An arginine on a loop of the target, a formylglycine-generating enzyme family protein from a Gemmataceae bacterium, meets both chains of the starting antibody Fv. Every structure and binding effect described here is a computed prediction, not a measurement.

Target sequence: MGNNPSYFSRPGNGKDSVKDIKDEDLKHFPVETVSWDEAQQFIKKLNEKEKGKGYEYRLPGEAEWEYACRGGATSEEECSYHFYFAKPTNDLSSKEANFDGGFPFGKGEKGPYLGRTTKVGSYAPNKLGLYDMHGNVWQWCEDLWEKGGSDRVSRGGCWSGRSGLGTSCRAADRNWYAPANNGDLDFGFRLARVSVR

Starting Fv: VH: QVQLQETGGGLVQPGGSMKISCVTSGFSFSDSWFSWVRQSPGKGLEWVAEILSEYNDATTYYAPSVKGRFTVSRDDSQNMVYLQMNNLRAEDTGIYYCAQFQPSRRDREYWGQGTTVTVSS VL: DIVLTQTPLTLPVSPGQRATISCRASQSVLKNGFNYLNWYQQKPGQPPKLLVHAGSKLASGVPARFSGSGSGTDFTLTIHPVEPEDFATYYCQQIVTNIKTFGGGTKLEIK

This is the structural model for those sequences.
């Protein structure tokens, strides 16, 4: 398969916790299957290139990912939903997110299965203006799955295979894979940008 | 700790009925799909039936060799999967494995140790 | 139903050598860019263990000496180098349709 970018939707949503990441900087991201280790290598090179600009990039922590996914919700009631678009909901169909529409969630109707990643803006954003926090590609987080282990957390669900189901897209659903796992076509990541001074 | 344990196997006469169970723990039962797979002595694996999660309407699928005779079911309140086997035949003899699959975790499956069903006069 | 034909039925190899096991499907198991084909290892008295999913992706905890390759209708499981614990029976399985099927198995034996 090589490094062909045809299956990796560009994370043009690199504004999940930091809104100023340029699209030109994202053009050098691997657009195919990306392991956690490869994402870290990219981030290291990016921070070297961007050294001295007053910030550093990293993968989001799991709590940061959840906050971004839930559109900034903080109350117990607001955080009780499964899916967060303009309006929190417990129902999901493939009209709202990229996943196998044959397996919706809640009262969601069955719908199409695209069989590919989608471009930014194909679906509605959440209250923070973030796209594709549900479906499309699994998103790596910095966190270890378990203390003392080596597997890393992924969140958000994906478009593909028997993994791209409505249940996998729930905000609270947690997944984990080995950091050197070369992944499936449906793994990606977002960046957090943190001031260093 | 993941655990799957099949129970309820034994000897049954041709034409008879038997219900076997799979007791599970250590994973999200409600997110899981389950399969029954059997193996005749000294022979290969044969997929028998599958039941999806309640989120997928507990949809069931059956191998042609057992359709109409076998019924797979689940009890999410007890974390158990069942296989009701009717009109049993000699060729249904074998070890019956319960296997767990969680869609978000397609790189792993958990299998029980199996229970033996013997259909003999 | 999709028939999976495995070759060879029995494969004698010595530890340290390469083992190559073939699985051919009567219909393509490629759907939407994914190959819905699994490989399993089964040792006597034990349940099957998932080795490879999606035709080429190693299951969790599987050593790197195992690899899967192929697409569509023709798939290969390769073990290199073969270790003493690898002597077992290997099965392919398709999950592209609602009616899953296994190959007939390949027994890897000490030469």
């Amino acid at each position: 398969m090589g490094n062909n970018p045809s299956y990796f939707s560009r994370p043009g949503n690199g504004k999940d916790s930091v809104k100023d990441i340029k699209d030109e900087d994202l053009k050098h991201f691997p657009v195919e299957t990306v392991s956690w280790d490869e994402a870290q290598q990219f981030i290291k090179k990016l921070n070297e290139k961007e050294k001295g600009k007053g910030y550093e990039y990293r993968l989001p922590g799991e709590a940061e990912w959840e906050y971004a996914c839930r559109g900034g919700a903080t109350s117990e009631e607001e955080c009780s939903y499964h899916f967060y678009f303009a309006k929190p909901t417990n129902d999901l169909s493939s009209k709202e997110a990229n996943f196998d529409g044959g397996f919706p969630f809640g009262k969601g109707e069955k719908g199409p299965y695209l069989g590919r990643t989608t471009k930014v803006g194909s679906y509605a954003p959440n209250k923070l203006g973030l796209y594709d926090m549900h479906g499309n590609v699994w998103q790596w987080c910095e966190d270890l799955w378990e203390k003392g282990g080596s597997d890393r957390v992924s969140r958000g669900g994906c478009w593909s295979g028997r993994s791209g189901l409505g249940t996998s897209c729930r905000a609270a659903d947690r997944n984990w894979y080995a950091p050197a796992n070369n992944g499936d076509l449906d793994f990606g990541f977002r960046l957090a940008r943190v001031s260093v001074r | 700790q993941v655990q799957l344990q099949e129970t309820g196997g034994g000897l049954v006469q041709p034409g008879g009925s038997m219900k076997i169970s799979c007791v599970t723990s250590g994973f999200s039962f409600s997110d899981s799909w389950f399969s029954w797979v059997r193996q005749s002595p000294g022979k290969g694996l044969e997929w028998v039936a599958e039941i999806l999660s309640e989120y997928n309407d507990a949809t069931t699928y059956y191998a042609p060799s057992v359709k109409g005779r076998f019924t797979v079911s689940r009890d999410d309140s007890q974390n158990m999967v069942y296989l009701q086997m009717n009109n049993l035949r000699a060729e249904d003899t074998g070890i019956y494995y319960c296997a767990q699959f969680q869609p978000s975790r397609r790189d792993r499956e958990y299998w029980g140790q199996g229970t033996t069903v013997t259909v003999s006069s | 139903d999709i028939v999976l034909t495995q070759t060879p039925l029995t494969l004698p190899v010595s530890p340290g050598q390469r083992a190559t096991i073939s699985c051919r499907a009567s219909q393509s198991v490629l759907k939407n860019g994914f190959n819905y084909l699994n490989w399993y290892q089964q040792k006597p008295g034990q349940p099957p263990k998932l080795l490879v999913h999606a035709g080429s992706k190693l299951a969790s905890g599987v050593p790197a000496r195992f690899s899967g390759s192929g697409s569509g209708t023709d798939f290969t499981l390769t073990i290199h180098p073969v270790e003493p614990e690898d002597f077992a029976t290997y099965y392919c399985q398709q999950i592209v349709t609602n009616i899953k099927t296994f190959g007939g198995g390949t027994k890897l034996e000490i030469k």

Numbering runs sequentially along each chain. That target arginine, Arg162, pairs with heavy-chain Glu50 and lies against heavy-chain Trp33 and Phe101 and light-chain Ile95. Each mutant is compared with the parent, the best design up to that point.

On this prediction, light-chain alanine 54 to valine would make binding stronger. The CDR-L2 alanine has no stable contact and valine only grazes target Asp184, so the benefit may be indirect: light-chain Asn32 now reaches target Trp159, and light-chain Phe34 reaches target Asp186. This mutant becomes the parent.

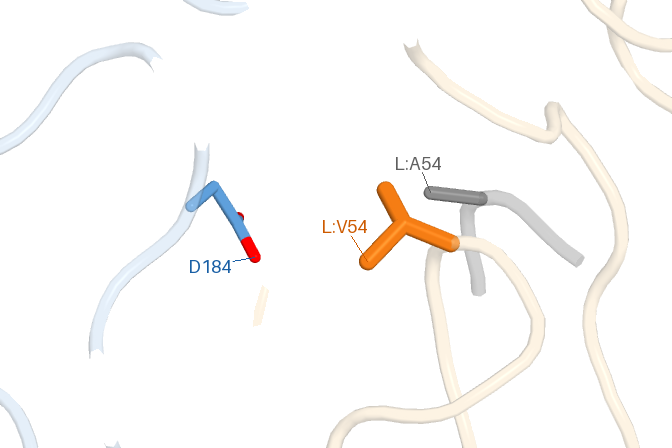
Light-chain alanine 54 to valine near target Asp184, with the old side chain gray, the new one orange and the target blue. Throughout, dashed lines are the polar contacts of just the one model drawn; the text goes by what most predictions agree on, which may be fewer bonds.

The mutant with light-chain asparagine 32 to arginine and tyrosine 36 to glutamine, both in CDR-L1, is predicted to bind far worse. Arginine trades packing on target Gly115 and Trp159 for packing on Tyr113 and a salt bridge to Asp100. Glutamine only skims target Arg162. The new charge pair evidently cannot offset the losses.

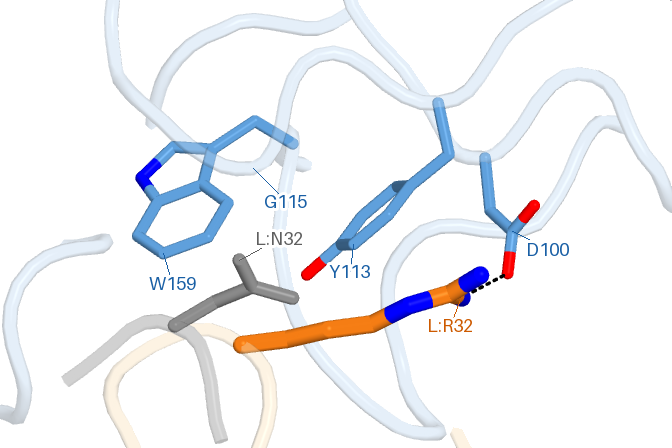
Light-chain asparagine 32 to arginine, with target Asp100, Tyr113, Gly115 and Trp159.

With light-chain tyrosine 36 to glutamine alone, predicted affinity falls. Tyrosine brushes target Tyr113, Gly161 and Arg162, while glutamine retains only the last. Such faint contacts explain little, though the ring may support neighbouring loops. The milder loss suggests that light-chain Arg32 adds harm in the double mutant.

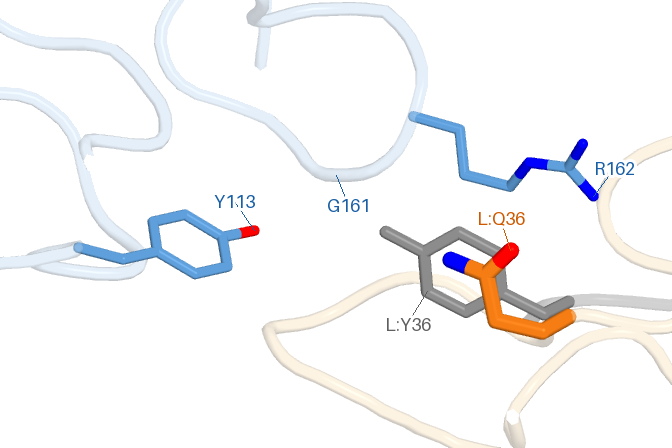
Light-chain tyrosine 36 to glutamine, with target Tyr113, Gly161 and Arg162.

Heavy-chain serine 104 to alanine with light-chain phenylalanine 34 to arginine gives far weaker modelled binding. In CDR-H3, alanine still touches target Trp138 but lacks serine's hydrogen bond to Asp173. The CDR-L1 phenylalanine covers target Trp159, Ser160 and Asp184 through Asp186; arginine substitutes polar bonds, including salt bridges to both aspartates. These may not repay the lost packing, but neither mutation is isolated.

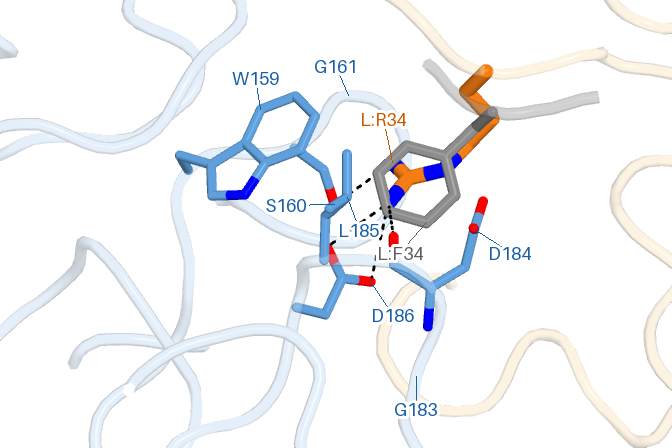
Light-chain phenylalanine 34 to arginine, with target Trp159, Ser160, Asp184 and Asp186.

As for heavy-chain proline 103 to valine with light-chain isoleucine 95 to glycine, predicted binding suffers badly. Valine stays against target Leu165 but loses proline's backbone hydrogen bond to Ser163. Glycine removes the CDR-L3 side chain beside target Arg162, which also parts from heavy-chain Trp33 and Glu50. The arginine's disrupted surroundings are a plausible cause.

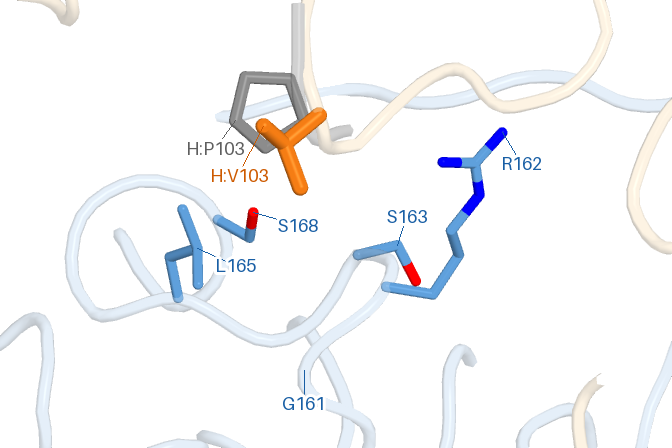
Heavy-chain proline 103 to valine, with target Arg162, Ser163 and Leu165.

Against the parent, light-chain glycine 33 to proline lowers predicted affinity. Glycine scarcely meets target Leu185, whereas proline rests on it and on Trp159. However, light-chain Asn32 leaves target Gly115 and Trp159, and light-chain Phe34 leaves target Asp186. The rigid backbone probably reshapes CDR-L1 at its neighbours' expense.

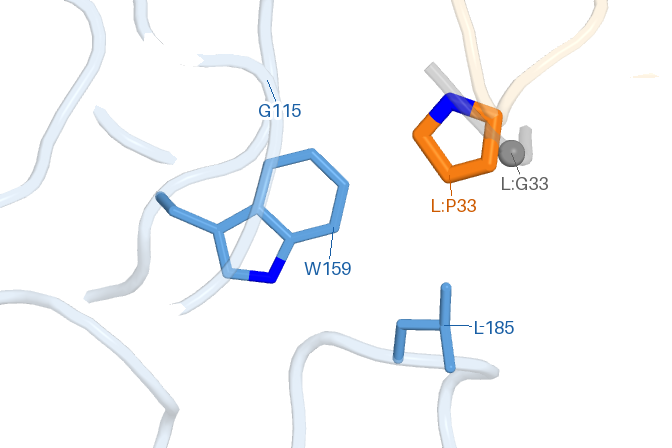
Light-chain glycine 33 to proline, with target Gly115, Trp159 and Leu185.

Heavy-chain arginine 105 to threonine with light-chain phenylalanine 34 to asparagine is expected to weaken binding. The CDR-H3 arginine lies on target Trp176 and hydrogen-bonds to the Arg174 backbone; threonine just packs against Asn175. Light-chain Asn34 makes only glancing contacts where the ring sat. Both replacements are shorter and cover less surface, so either could be responsible.

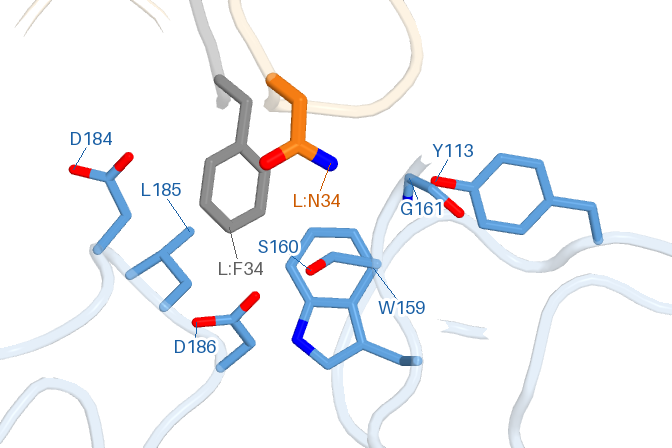
Light-chain phenylalanine 34 to asparagine, with target Tyr113, Trp159, Ser160 and Leu185.

The mutant with heavy-chain tryptophan 33 to glutamine and phenylalanine 101 to glutamine binds far worse in the prediction. Both rings flank target Arg162, and the tryptophan also meets Leu165. Gln33 hardly reaches the arginine, Gln101 has no lasting contact, and CDR-H3 loses its hydrogen bonds to target Ser163. Flexible amides seem poor substitutes for this nonpolar wall.

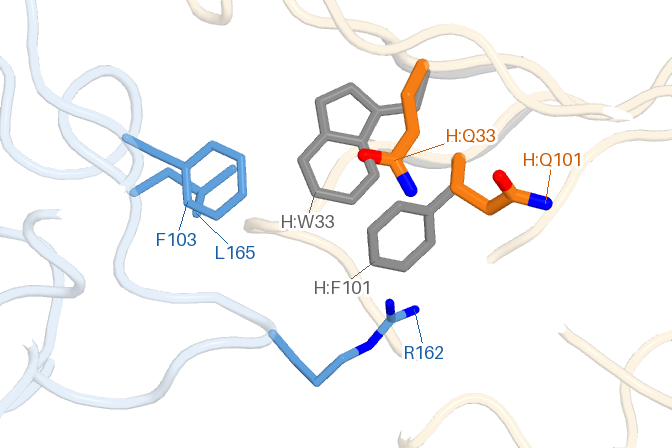
Heavy-chain tryptophan 33 and phenylalanine 101 to glutamine, with target Phe103, Arg162 and Leu165.

With heavy-chain arginine 108 to alanine and light-chain phenylalanine 34 to tyrosine, computed affinity falls sharply. In the parent, the arginine rests on target Trp176 and the phenylalanine on the patch around Trp159. The mutant cannot be placed reliably on the target, so contacts cannot show whether the truncation or the added hydroxyl matters.

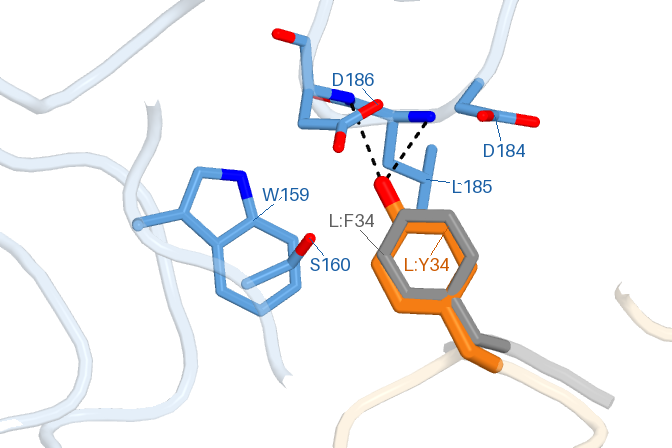
Light-chain phenylalanine 34 to tyrosine, with target Trp159, Ser160 and Asp184 through Asp186.

Heavy-chain tyrosine 55 to leucine with light-chain tyrosine 36 to leucine gives much poorer predicted binding. The CDR-H2 leucine preserves packing on target Phe105 and Thr167, while light-chain Leu36 loses the tyrosine's faint contacts. These small changes do not account for so large a drop.

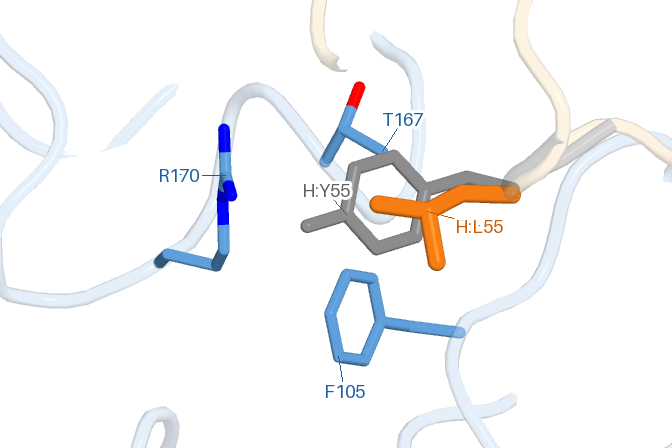
Heavy-chain tyrosine 55 to leucine, with target Phe105, Thr167 and Arg170.

In the case of heavy-chain leucine 52 to isoleucine with phenylalanine 101 to leucine, predicted binding improves. Isoleucine keeps the CDR-H2 contact with target Phe103, which heavy-chain Trp33 now shares, and heavy-chain Asn56 hydrogen-bonds to the target Pro104 backbone. Leu101 gives up the contact with target Arg162, so that ring appears dispensable here. Both mutations join the parent, their contributions unseparated.

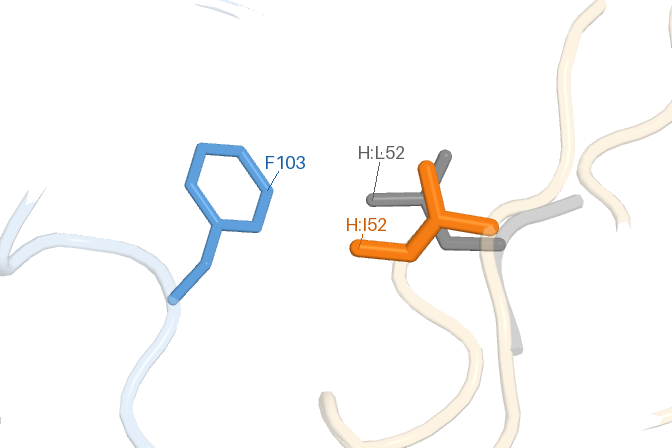
Heavy-chain leucine 52 to isoleucine beside target Phe103.

Relative to that parent, heavy-chain serine 104 to glycine with aspartate 107 to glutamine raises predicted affinity. Glycine gives up packing on target Trp138 but forms a backbone-to-backbone hydrogen bond with Arg162 and keeps its bond to Asn175. Aspartate merely packs on target Tyr177; glutamine also lies on Trp176 and hydrogen-bonds to its backbone and to Asn175. Light-chain His53 and Ser60 engage the same target strand. CDR-H3 seems to seat better, and both mutations are carried forward.

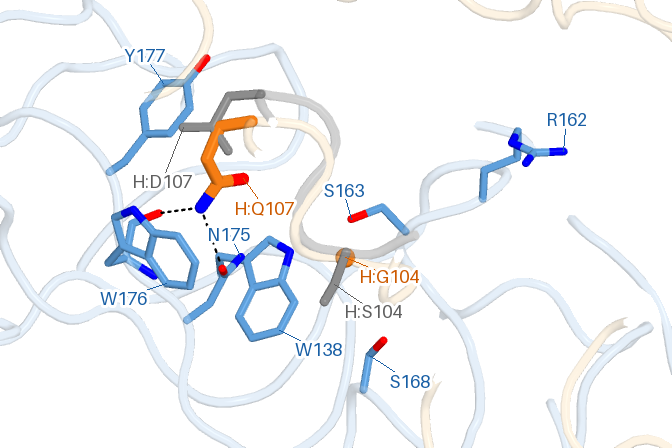
Heavy-chain serine 104 to glycine and aspartate 107 to glutamine, with target Arg162, Asn175, Trp176 and Tyr177.

Heavy-chain glutamine 107 to arginine would, as modelled, make binding weaker. Arginine still lies on target Trp176 and Tyr177 but lacks glutamine's hydrogen bonds, and the salt bridge from heavy-chain Glu50 to target Arg162 disappears. A neutral amide, able both to donate and to accept, appears to suit this strand.

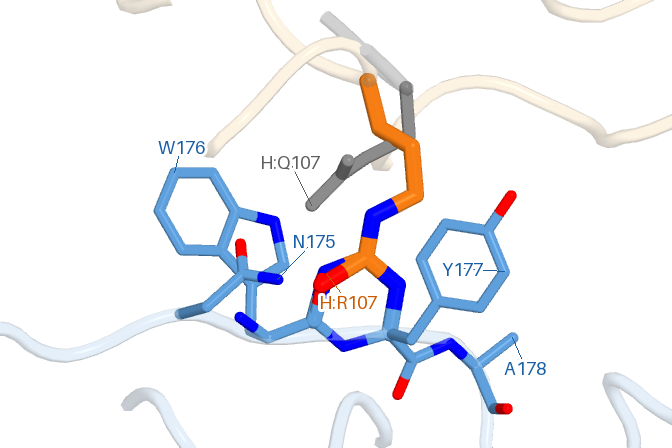
Heavy-chain glutamine 107 to arginine, with target Asn175, Trp176 and Tyr177.

The mutant with heavy-chain glycine 104 to histidine and light-chain tyrosine 36 to asparagine is predicted to bind worse. Histidine packs on target Trp138, Ser163, Ser168 and Asn175 and hydrogen-bonds to Asp173, but loses the backbone bond to Arg162. Light-chain Asn36 no longer reaches the target. Since replacing that tyrosine is costly alone, histidine's effect remains uncertain.

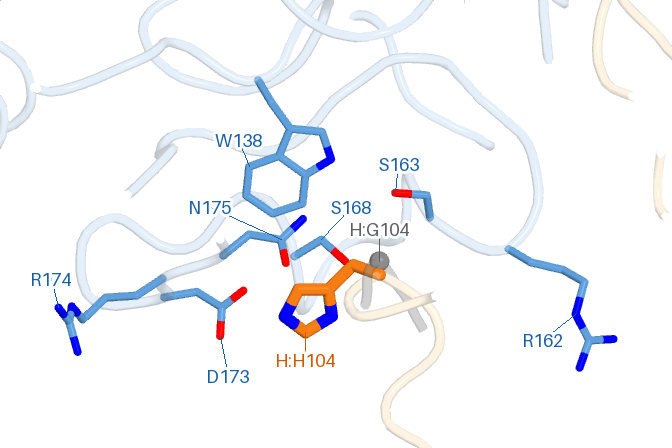
Heavy-chain glycine 104 to histidine, with target Trp138, Arg162, Asp173 and Asn175.

The best design overall carries light-chain Val54 and heavy-chain Ile52, Leu101, Gly104 and Gln107. It is predicted to bind far better than the start, with a confidently modelled interface.

Final Fv: VH: QVQLQETGGGLVQPGGSMKISCVTSGFSFSDSWFSWVRQSPGKGLEWVAEIISEYNDATTYYAPSVKGRFTVSRDDSQNMVYLQMNNLRAEDTGIYYCAQLQPGRRQREYWGQGTTVTVSS VL: DIVLTQTPLTLPVSPGQRATISCRASQSVLKNGFNYLNWYQQKPGQPPKLLVHVGSKLASGVPARFSGSGSGTDFTLTIHPVEPEDFATYYCQQIVTNIKTFGGGTKLEIK

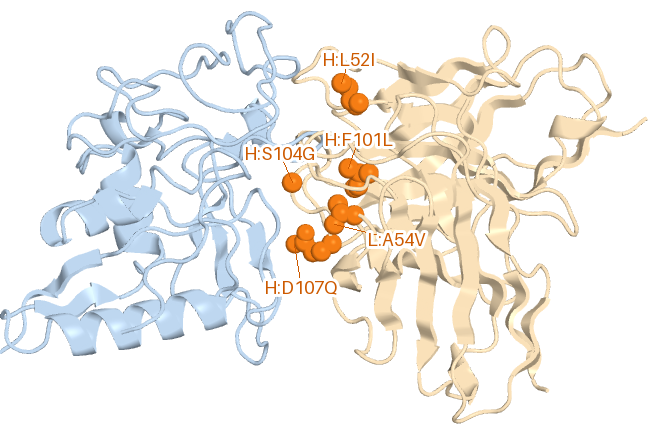
The final complex, with the target pale blue, the binder pale orange and side chains that differ from the start as orange spheres.

The predictions favor enclosing target Arg162 with an aromatic at heavy-chain 33, an acid at heavy-chain 50 and a hydrophobic side chain at light-chain 95. Along target Asn175 to Tyr177, they favor heavy-chain Gly104 with Gln107, retaining heavy-chain Arg105 and Arg108 against target Trp176. Heavy-chain Ile52 and Tyr55 supply nonpolar surface for target Phe103 and Phe105. Heavy-chain Arg106 and Asp31 provide charge partners, for target Asp184 and Asp186 and for Arg170 respectively, though neither is varied.

In the light chain, the predictions favor Val54 and an intact CDR-L1: Asn32, flexible Gly33, Phe34 over target Trp159, and Tyr36 despite its slender contacts. They argue against trading ring packing for salt bridges, stiffening that loop or stripping side chains from around target Arg162, although much of this evidence comes from paired mutations.